Target, an AlpA family phage regulatory protein from Betaproteobacteria: MTDSKAPAVASASVSQQSSRAPVVNTFQSARPKAAASLLGVGVSTFWRWAKEREDFPKARKLSSSCTVFDVQELMAWRDAQAKQ

Starting design, an antibody Fv: VH: QVQLVESGGGVVRPGRSLRLSCAASGFTVSDATMNWVRQAPGKGLEWVAYILPVNNVKYYRDSVKGRFTISRDDSKNTLYLQMNSLRTEDTAVYYCARDSQGISISSPYMDGLYVWGLGTTVTVSS VL: DIVMTQSPLSLSVTPGEPASISCRSSQSVVDGMGDILLDWYLQKPGHSPQLLIYLGSNRYSGVPDRFSGSGSGTEYTLKISRVEAEDVGVYYCMQDYDQPSTFGQGTKLEIK

Structure prediction before any mutation:
Amino acid sequence: MTDSKAPAVASASVSQQSSRAPVVNTFQSARPKAAASLLGVGVSTFWRWAKEREDFPKARKLSSSCTVFDVQELMAWRDAQAKQ
Amino acid sequence: QVQLVESGGGVVRPGRSLRLSCAASGFTVSDATMNWVRQAPGKGLEWVAYILPVNNVKYYRDSVKGRFTISRDDSKNTLYLQMNSLRTEDTAVYYCARDSQGISISSPYMDGLYVWGLGTTVTVSS
Amino acid sequence: DIVMTQSPLSLSVTPGEPASISCRSSQSVVDGMGDILLDWYLQKPGHSPQLLIYLGSNRYSGVPDRFSGSGSGTEYTLKISRVEAEDVGVYYCMQDYDQPSTFGQGTKLEIK
Repeated sequence: MTDSKAPAVASASVSQQSSRAPVVNTFQSARPKAAASLLGVGVSTFWRWAKEREDFPKARKLSSSCTVFDVQELMAWRDAQAKQ
Repeated sequence: QVQLVESGGGVVRPGRSLRLSCAASGFTVSDATMNWVRQAPGKGLEWVAYILPVNNVKYYRDSVKGRFTISRDDSKNTLYLQMNSLRTEDTAVYYCARDSQGISISSPYMDGLYVWGLGTTVTVSS
Repeated sequence: DIVMTQSPLSLSVTPGEPASISCRSSQSVVDGMGDILLDWYLQKPGHSPQLLIYLGSNRYSGVPDRFSGSGSGTEYTLKISRVEAEDVGVYYCMQDYDQPSTFGQGTKLEIK
């Protein structure tokens, strides 16, 4: 495992050693309610799709009580549905 | 450090308009899901609206839909609630609140309305 | 809309004694991954609301461990193991499972 850091916006006065915690997810993530809103559906429909549709983006657990979805995967899936 | 300050409340007659502002400091408002929550005098809390940071997706409670518009100005780091066609039942203290249900890699991994403003009072009366 | 029903709506507690507040939802607020989308808030007199418990049982930063949340499905409880004078105020549960987010009616806690 490697530790890494990113420098602050205004200045790079920090040494070459990384100071950031473990690799930060650089993709945008949405909690399930926000994810459902992005797709324009209710939460029950959202979870039904997540459970039943093989092509639906996978839920990601960031902790035992924090589940997110990748926003780009959600939007790509939505756009793929619009092309019939 | 992290702070939300509402303004723009006042006393108005039914049918008039007000715009509420919520100035944020200590975080970037465009990175967070922002909410308005209101409280009528002597009553409980009632959620009003939120705005997501991605695609400006917005949601409103049914009783304000079509009358209220939530928005933000990223250059001023400020959230707004435009309230048109005000009714006496809109009388309340209005709070803005930051939600972790947003979309941002910089947000803490927690849930709930964990930052609240001080509130601004709107009174709609004849 | 998911209706949140709190009981009792008011309670008076001797300092140092426990308190318990119930919140029932009109439908489950547990999502498809088993996460409980239920928060508890305290509004002290003259103040803005503050988060106490999120995701059913997690204490927010700085919240004393005498506060605990529990429950599942449609029934949830906030417990205060030893009430102190600073705990006076109105307690709200809120579901964040589906939109619109909805609060219970509130439970006013007073010291006897």

Binder residues carry the prefix H: or L: for the heavy or light chain and are numbered sequentially along each chain, not by an antibody scheme. Residues without a prefix belong to the target. Every structure and binding effect described here is computed rather than measured.

The site combines helices, which supply Lys33, Ala34, Ser37, Leu38, Val43 and Trp47, with a loop around Gln28 to Arg31 and a strand-and-turn region from Lys61 to Val68. In the starting design, CDR-H2 and CDR-L3 lie against the helices, CDR-H3 follows the loop and reaches Leu62, and CDR-L1 stretches from Trp47 to the strands. Binder aspartates form salt bridges with Arg31, Lys33 and Lys61. This design is the first running best, and each variant is made from the running best of the moment.

L:Gly32Lys/L:Asp35Ser/L:Tyr97Phe — predicted call: worse. In the running best, L:Asp35 of CDR-L1 forms a salt bridge with Lys61 and a hydrogen bond to Thr67, L:Gly32 grazes Trp47, and L:Tyr97 of CDR-L3 rests on Val43. The variant cannot be placed reliably, so its contacts are unknown. Removing an acid and adding a lysine near Lys61 plausibly spoils the charge match, although no single mutation can be blamed.

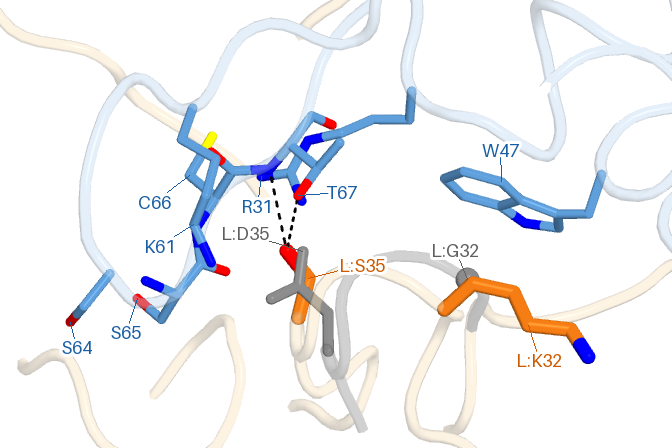
L:Asp35Ser and L:Gly32Lys near Trp47, Lys61 and Thr67, with old side chains in gray, new ones in orange and target residues in blue. Here and below, any dashes link polar atoms that lie close in one sampled model; a bond that most other predictions lack is treated as absent in the text.

Assessed alone, L:Tyr97Trp gives a binder predicted to perform like the running best. The larger ring keeps the contact with Val43 and extends to Trp47. The pose shifts, adding light-chain hydrogen bonds to Ser65 and the Thr67 backbone while H:Ile103 loses Leu38. These changes may offset each other, and the tyrosine stays.

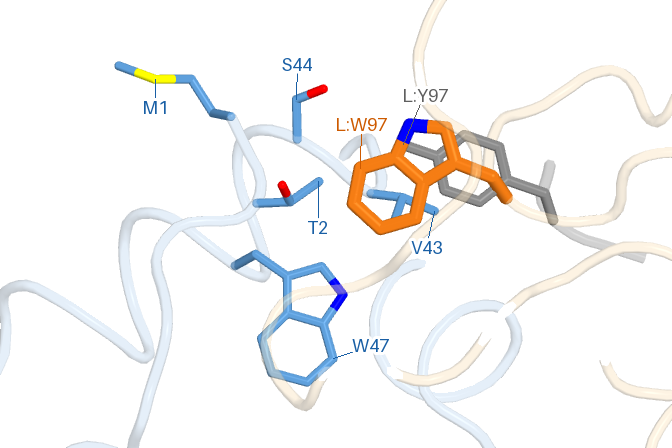
L:Tyr97Trp beside Val43, Ser44 and Trp47.

If we introduce H:Asp111Phe, we can expect steady binding. This CDR-H3 position gives up its salt bridge with Arg31 and lays a ring against Arg31 and Cys66 instead, with some movement of the binder. Packing seems able to stand in for the charge pair, but it brings no net advantage and the mutation is set aside.

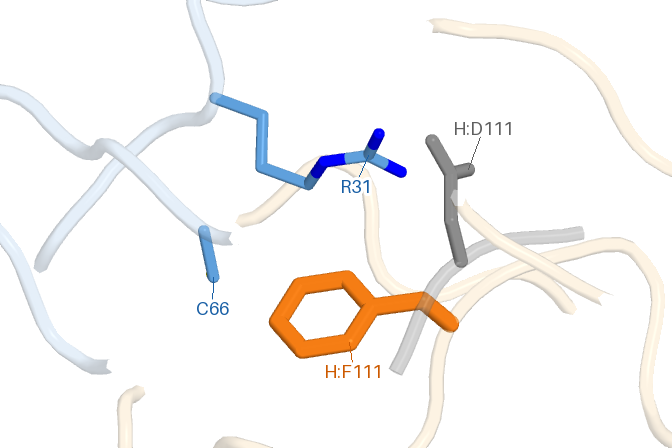
H:Asp111Phe with Arg31 and Cys66.

H:Ile105Leu — predicted call: no difference. The CDR-H3 isoleucine only brushes Asn25 and Phe27, whereas leucine settles against Phe27 in a shifted pose. That hydrophobic contact lies at the margin of the site and apparently adds little, so the running best is unchanged.

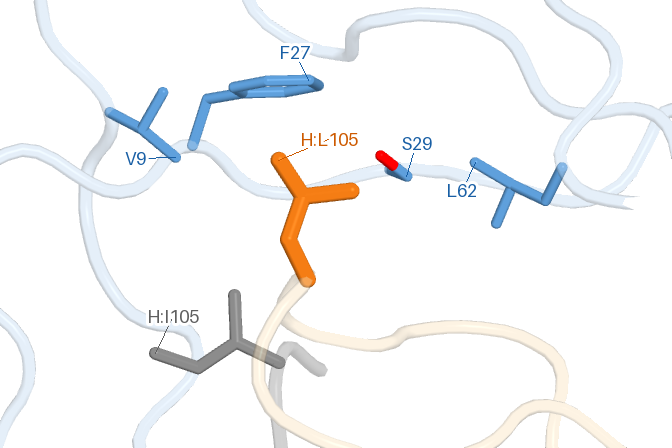
H:Ile105Leu near Phe27, Ser29 and Leu62, with the old binder laid onto the new pose.

Assessed together, H:Val57Ser/L:Tyr97Ser/L:Ser101Trp are predicted to underperform the running best. Beforehand, H:Val57 of CDR-H2 sits against Ser37, L:Tyr97 covers Val43, and L:Ser101 of CDR-L3 hydrogen-bonds to Lys33. No dependable pose emerges for the variant. It shrinks packing side chains and puts a bulky ring in place of a small hydrogen-bonding one, and any of these could account for the drop.

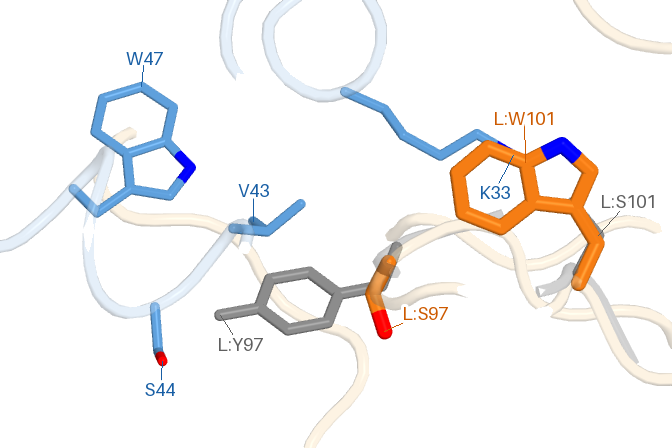
L:Tyr97Ser and L:Ser101Trp near Lys33, Val43 and Trp47, with the variant laid onto the earlier pose.

If we introduce H:Gly102His/L:Tyr97Ile/L:Gln99His, the prediction is unchanged binding. In CDR-H3, H:His102 only skims the target around Ser29 and Ala30, much as glycine does. L:Ile97 has less hold on Val43, and L:His99 trades a hydrogen bond to Ser37 for packing against Lys33. The binder moves and gains contacts elsewhere, including a backbone hydrogen bond between H:Gln101 and Arg31, which may balance the losses. None of these mutations is kept.

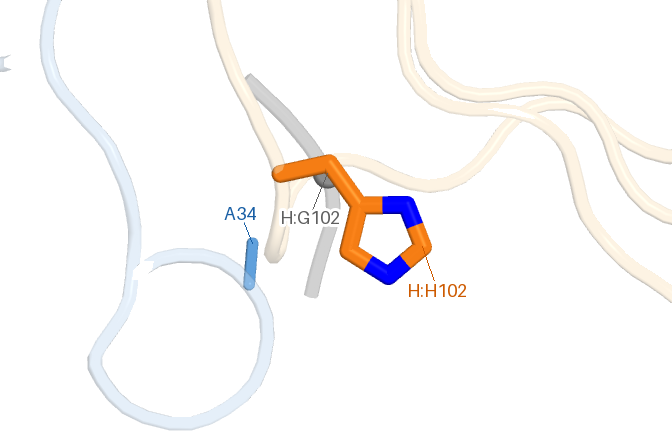
H:Gly102His next to Ala34.

H:Tyr109Glu/L:Leu55Ile/L:Asp96Tyr — predicted call: worse. H:Tyr109 of CDR-H3 normally lies on Leu62 and Cys66, L:Leu55 of CDR-L2 touches Ser65, and L:Asp96 of CDR-L3 pairs with Lys33. The variant's placement is too uncertain to show new contacts. Putting a charge against a nonpolar patch and removing the acid beside Lys33 are both plausible costs, but they cannot be separated here.

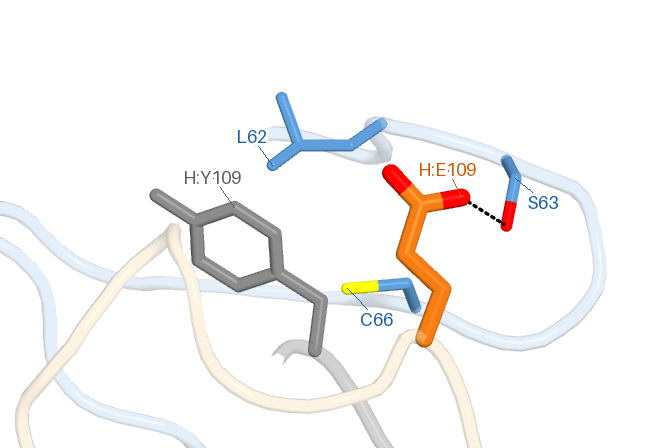
H:Tyr109Glu with Leu62, Ser63 and Cys66.

Assessed on its own, L:Ser101Tyr is predicted to underperform the running best. Serine offers Lys33 a hydrogen bond from a very short side chain, and the tyrosine variant has no trustworthy pose. Tyrosine also has a hydroxyl, but carries it much farther out on a rigid ring. The likely reading is that this position has little room, which also fits the earlier variant containing L:Ser101Trp.

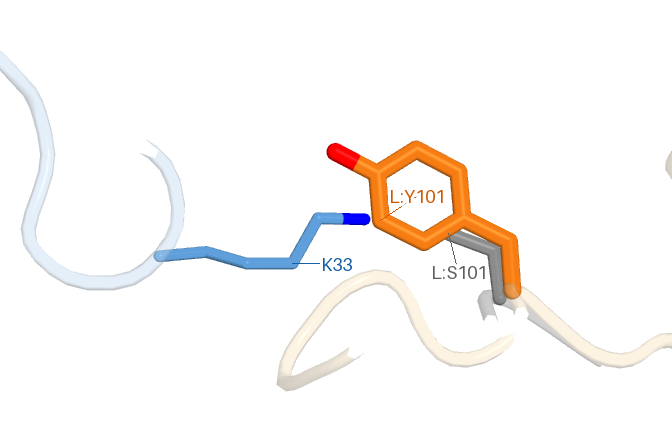
L:Ser101Tyr beside Lys33, with the variant laid onto the earlier pose.

If we introduce H:Val54Ile/L:Gly32Pro/L:Met33Phe, modelled binding holds steady. H:Ile54 in CDR-H2 now meets Gln28 and Val71, and L:Pro32 rests against Trp47. L:Phe33 keeps the methionine's contacts with Trp47, Ala59 and Thr67, but engages Lys61 through a backbone hydrogen bond instead of packing. The pose also shifts. The added contacts do not explain the flat result, and the combination is not carried forward.

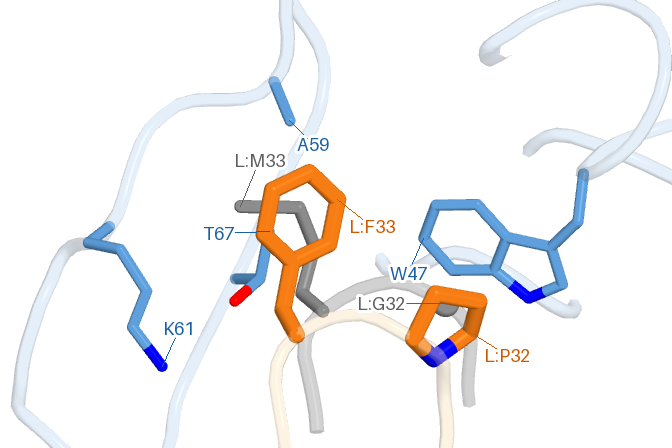
L:Met33Phe and L:Gly32Pro among Trp47, Ala59, Lys61 and Thr67.

H:Ile105Val — predicted call: no difference. The shorter side chain exchanges glancing contact with Asn25 and Phe27 for packing against Gln28. As the binder adjusts, H:Tyr109 picks up Ser29 and H:Gln101 stops packing against Arg31. As with leucine, the contacts rearrange without an evident benefit, so isoleucine remains.

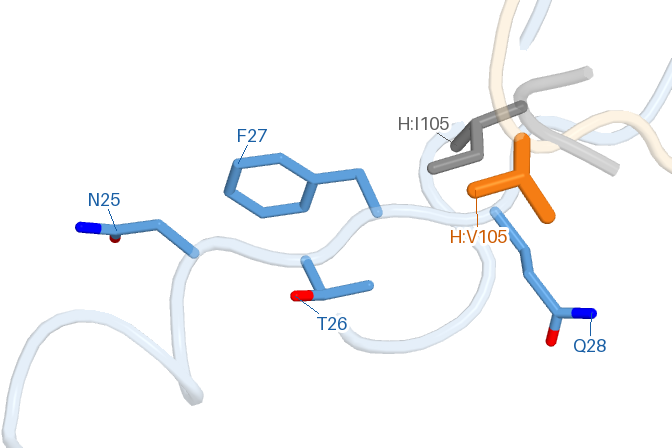
H:Ile105Val along the target segment from Asn25 to Gln28.

Assessed with L:Leu55Trp, the binder is expected to match the running best. Leucine contacts Ser65, and tryptophan spreads across Arg31 and Cys66 as well. Elsewhere, H:Val57 gains Leu38 and L:Asp35 bonds to the Thr67 backbone. There is evidently room for a large ring, but covering more of this fairly polar surface seems to earn little, and the leucine is retained.

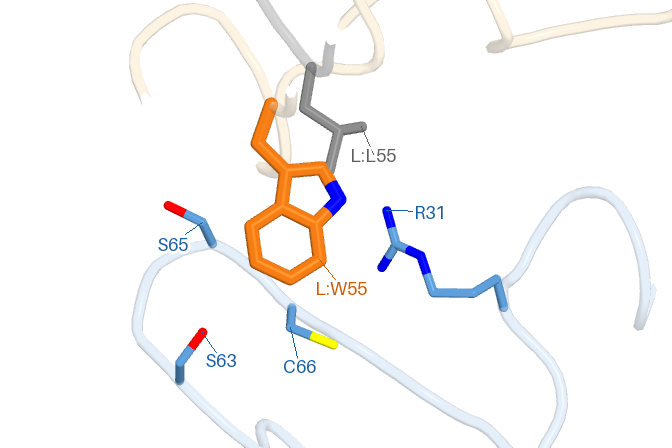
L:Leu55Trp with Arg31, Ser65 and Cys66.

If we introduce H:Gly102Ile, what we see is far tighter predicted binding. Glycine has only faint contact with Ser29, Ala30 and Arg31, while isoleucine packs against Gln28 and Ala30. The pose shifts, and H:Gln101 exchanges its packing against Arg31 for a hydrogen bond between their backbones. H:Ile103 moves from Gln28 and Leu38 to Arg31, and H:Val57 takes up Leu38.

A branched nonpolar side chain probably fills space that glycine leaves empty, and may steady CDR-H3 along the target loop. The variant containing H:His102 makes the same backbone bond without improving, which suggests that the side chain's fit matters. H:Gly102Ile is carried forward in the new running best.

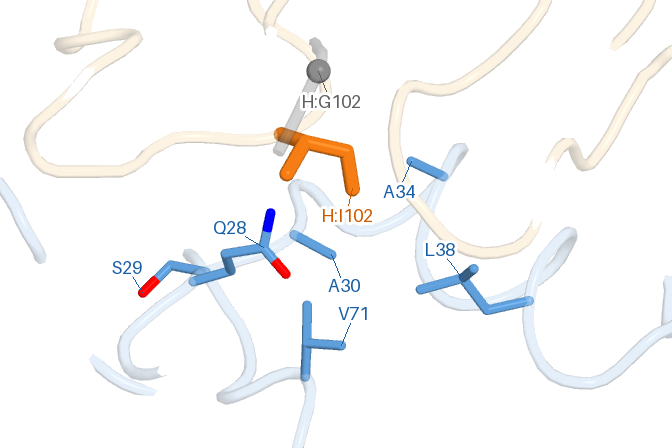
H:Gly102Ile near Gln28, Ala30, Ala34 and Leu38, with the old binder laid onto the new pose.

H:Ile105Ser — predicted call: no difference. The isoleucine now only grazes Asn25, and serine makes no lasting contact at all. H:Val57 also slips off Leu38. With leucine, valine and serine all tolerated, this position appears to contribute little, and the running best stands.

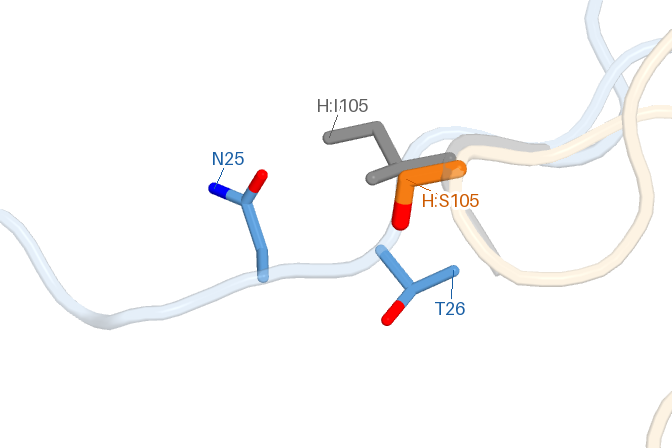
H:Ile105Ser near Asn25 and Thr26.

Assessed next, H:Ile102Thr is predicted to underperform the running best. Threonine keeps Ala30 but loses Gln28, and a new contact between H:Ile105 and Phe27 does not make up the difference. Both residues branch at the beta carbon, so branching alone seems insufficient. The extra reach and nonpolar surface of isoleucine are the likelier assets, and it stays.

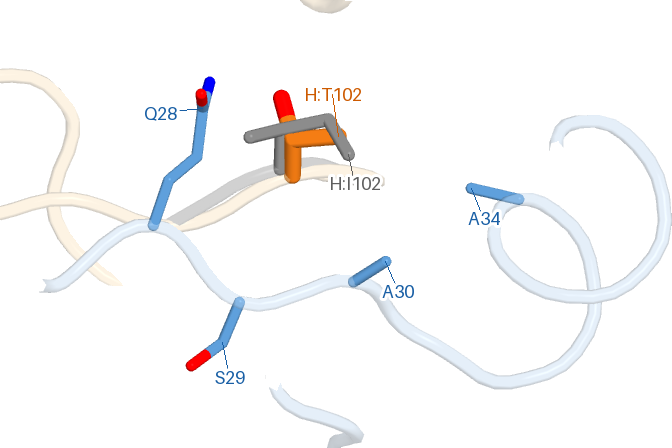
H:Ile102Thr near Gln28, Ser29 and Ala30, with the old binder laid onto the new pose.

If we introduce H:Ile103Gln, computed binding stays level. Packing against Arg31 and Leu62 disappears, but the backbone pairing with Ser29 survives and gains further hydrogen bonding. The neighbouring H:Gln101 and H:Ile102 pick up contacts with Ala34. The main chain may matter more than the side chain here, or the neighbours may compensate. The mutation is not adopted.

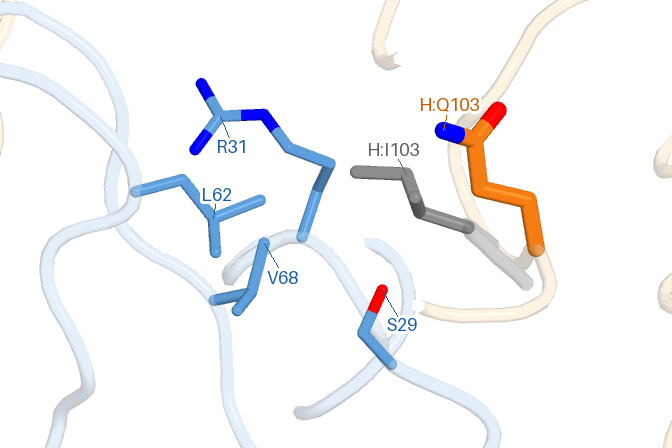
H:Ile103Gln with Ser29, Arg31, Leu62 and Val68.

L:Gly32Pro — predicted call: better. Glycine scarcely reaches Trp47 and Lys51, whereas proline sets its ring against Trp47, with no other contact changes. Proline packs well on aromatic faces and restricts the backbone, and either property could help CDR-L1. Its earlier appearance in a neutral combination suggests that the accompanying mutations or the different pose masked the benefit. This variant becomes the running best.

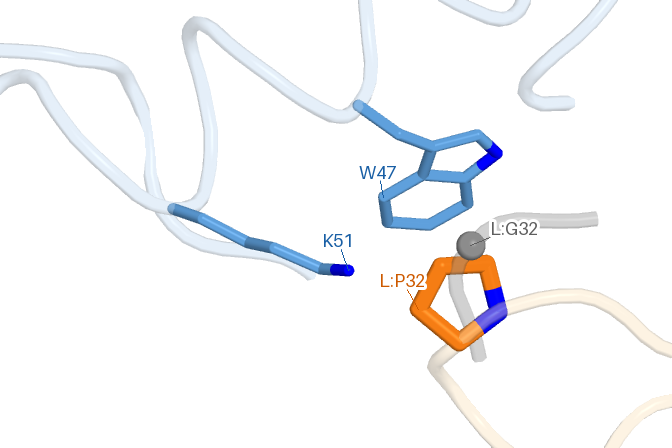
L:Gly32Pro beside Trp47 and Lys51.

Assessed with L:Asp96Glu, the binder is predicted to perform like the running best. The longer acid loses the salt bridge and remains only in marginal contact with Lys33. A nearby negative charge may be enough without exact pairing, or this bridge may contribute little. Aspartate is retained.

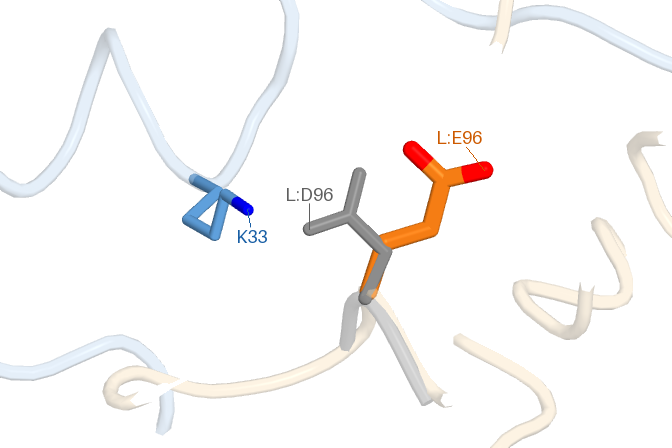
L:Asp96Glu next to Lys33.

If we introduce H:Asn55Glu/H:Asp111Phe/L:Gln99Asn, we can expect tighter binding. In CDR-H2, H:Asn55 hardly reaches Met75, while glutamate packs against it and forms a salt bridge with Arg78. H:Phe111 again replaces a salt bridge with packing against Arg31 and Cys66, and this time L:Asp96 takes over the pairing with Arg31. L:Asn99 preserves the glutamine's contacts with Lys33 and Ser37. Nearby, H:Tyr109 moves from Cys66 to Leu62 and L:Asp35 bonds to the Cys66 backbone.

The new charge pair at Arg78 is an appealing explanation, but H:Asp111Phe, though neutral alone in the starting design, could act differently in this setting. The gain belongs to the set, and all three mutations are kept.

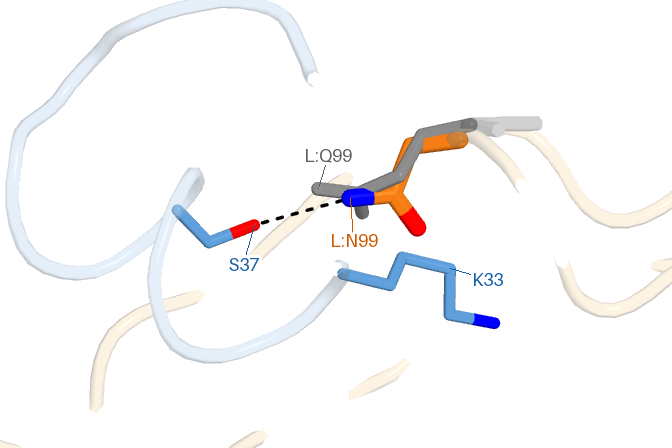
L:Gln99Asn with Lys33 and Ser37, with the old binder laid onto the new pose.

The best design overall carries H:Asn55Glu/H:Gly102Ile/H:Asp111Phe/L:Gly32Pro/L:Gln99Asn and is predicted to bind far better than the start, with a confidently modelled interface.

Its sequence: VH: QVQLVESGGGVVRPGRSLRLSCAASGFTVSDATMNWVRQAPGKGLEWVAYILPVENVKYYRDSVKGRFTISRDDSKNTLYLQMNSLRTEDTAVYYCARDSQIISISSPYMFGLYVWGLGTTVTVSS VL: DIVMTQSPLSLSVTPGEPASISCRSSQSVVDPMGDILLDWYLQKPGHSPQLLIYLGSNRYSGVPDRFSGSGSGTEYTLKISRVEAEDVGVYYCMQDYDNPSTFGQGTKLEIK

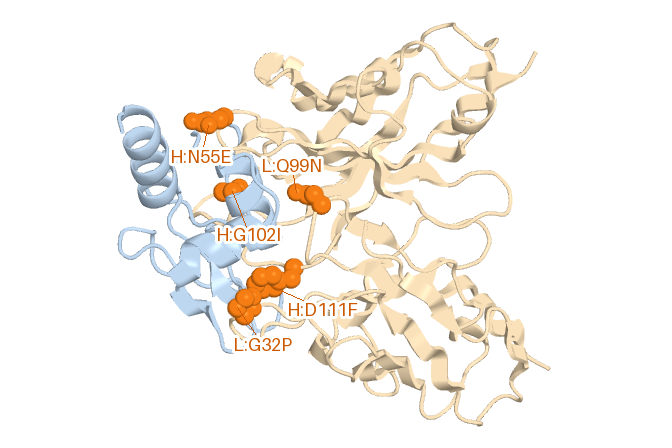
The whole final complex, with the target in pale blue, the binder in pale orange and side chains that differ from the start as orange spheres.

The predictions favor a binder that lays CDR-H3 along the target loop, pairing backbone to backbone with Ser29 and Arg31, and fills the gaps with nonpolar side chains. The clearest preferences are isoleucine at H:102, against Gln28 and Ala30, and proline at L:32, against Trp47. Around these, the favored design meets the target's basic residues with acids: L:Asp35 at Lys61, L:Asp96 at Arg31 and Lys33, and H:Glu55 at Arg78. It also covers Leu62 and Cys66 with the aromatic rings of H:Tyr109 and H:Phe111. Support for those acids and rings comes from combined mutations, so their individual worth is less certain.

The predictions also favor a small hydrogen-bonding residue at L:101, facing Lys33. They argue against an aromatic ring there, against glycine or threonine at H:102 and, more tentatively, against removing the light-chain acids or putting a charge at H:109. Larger rings at L:55 and L:97 and substitutions at H:105 are tolerated, but bring no predicted gain even when they add contact.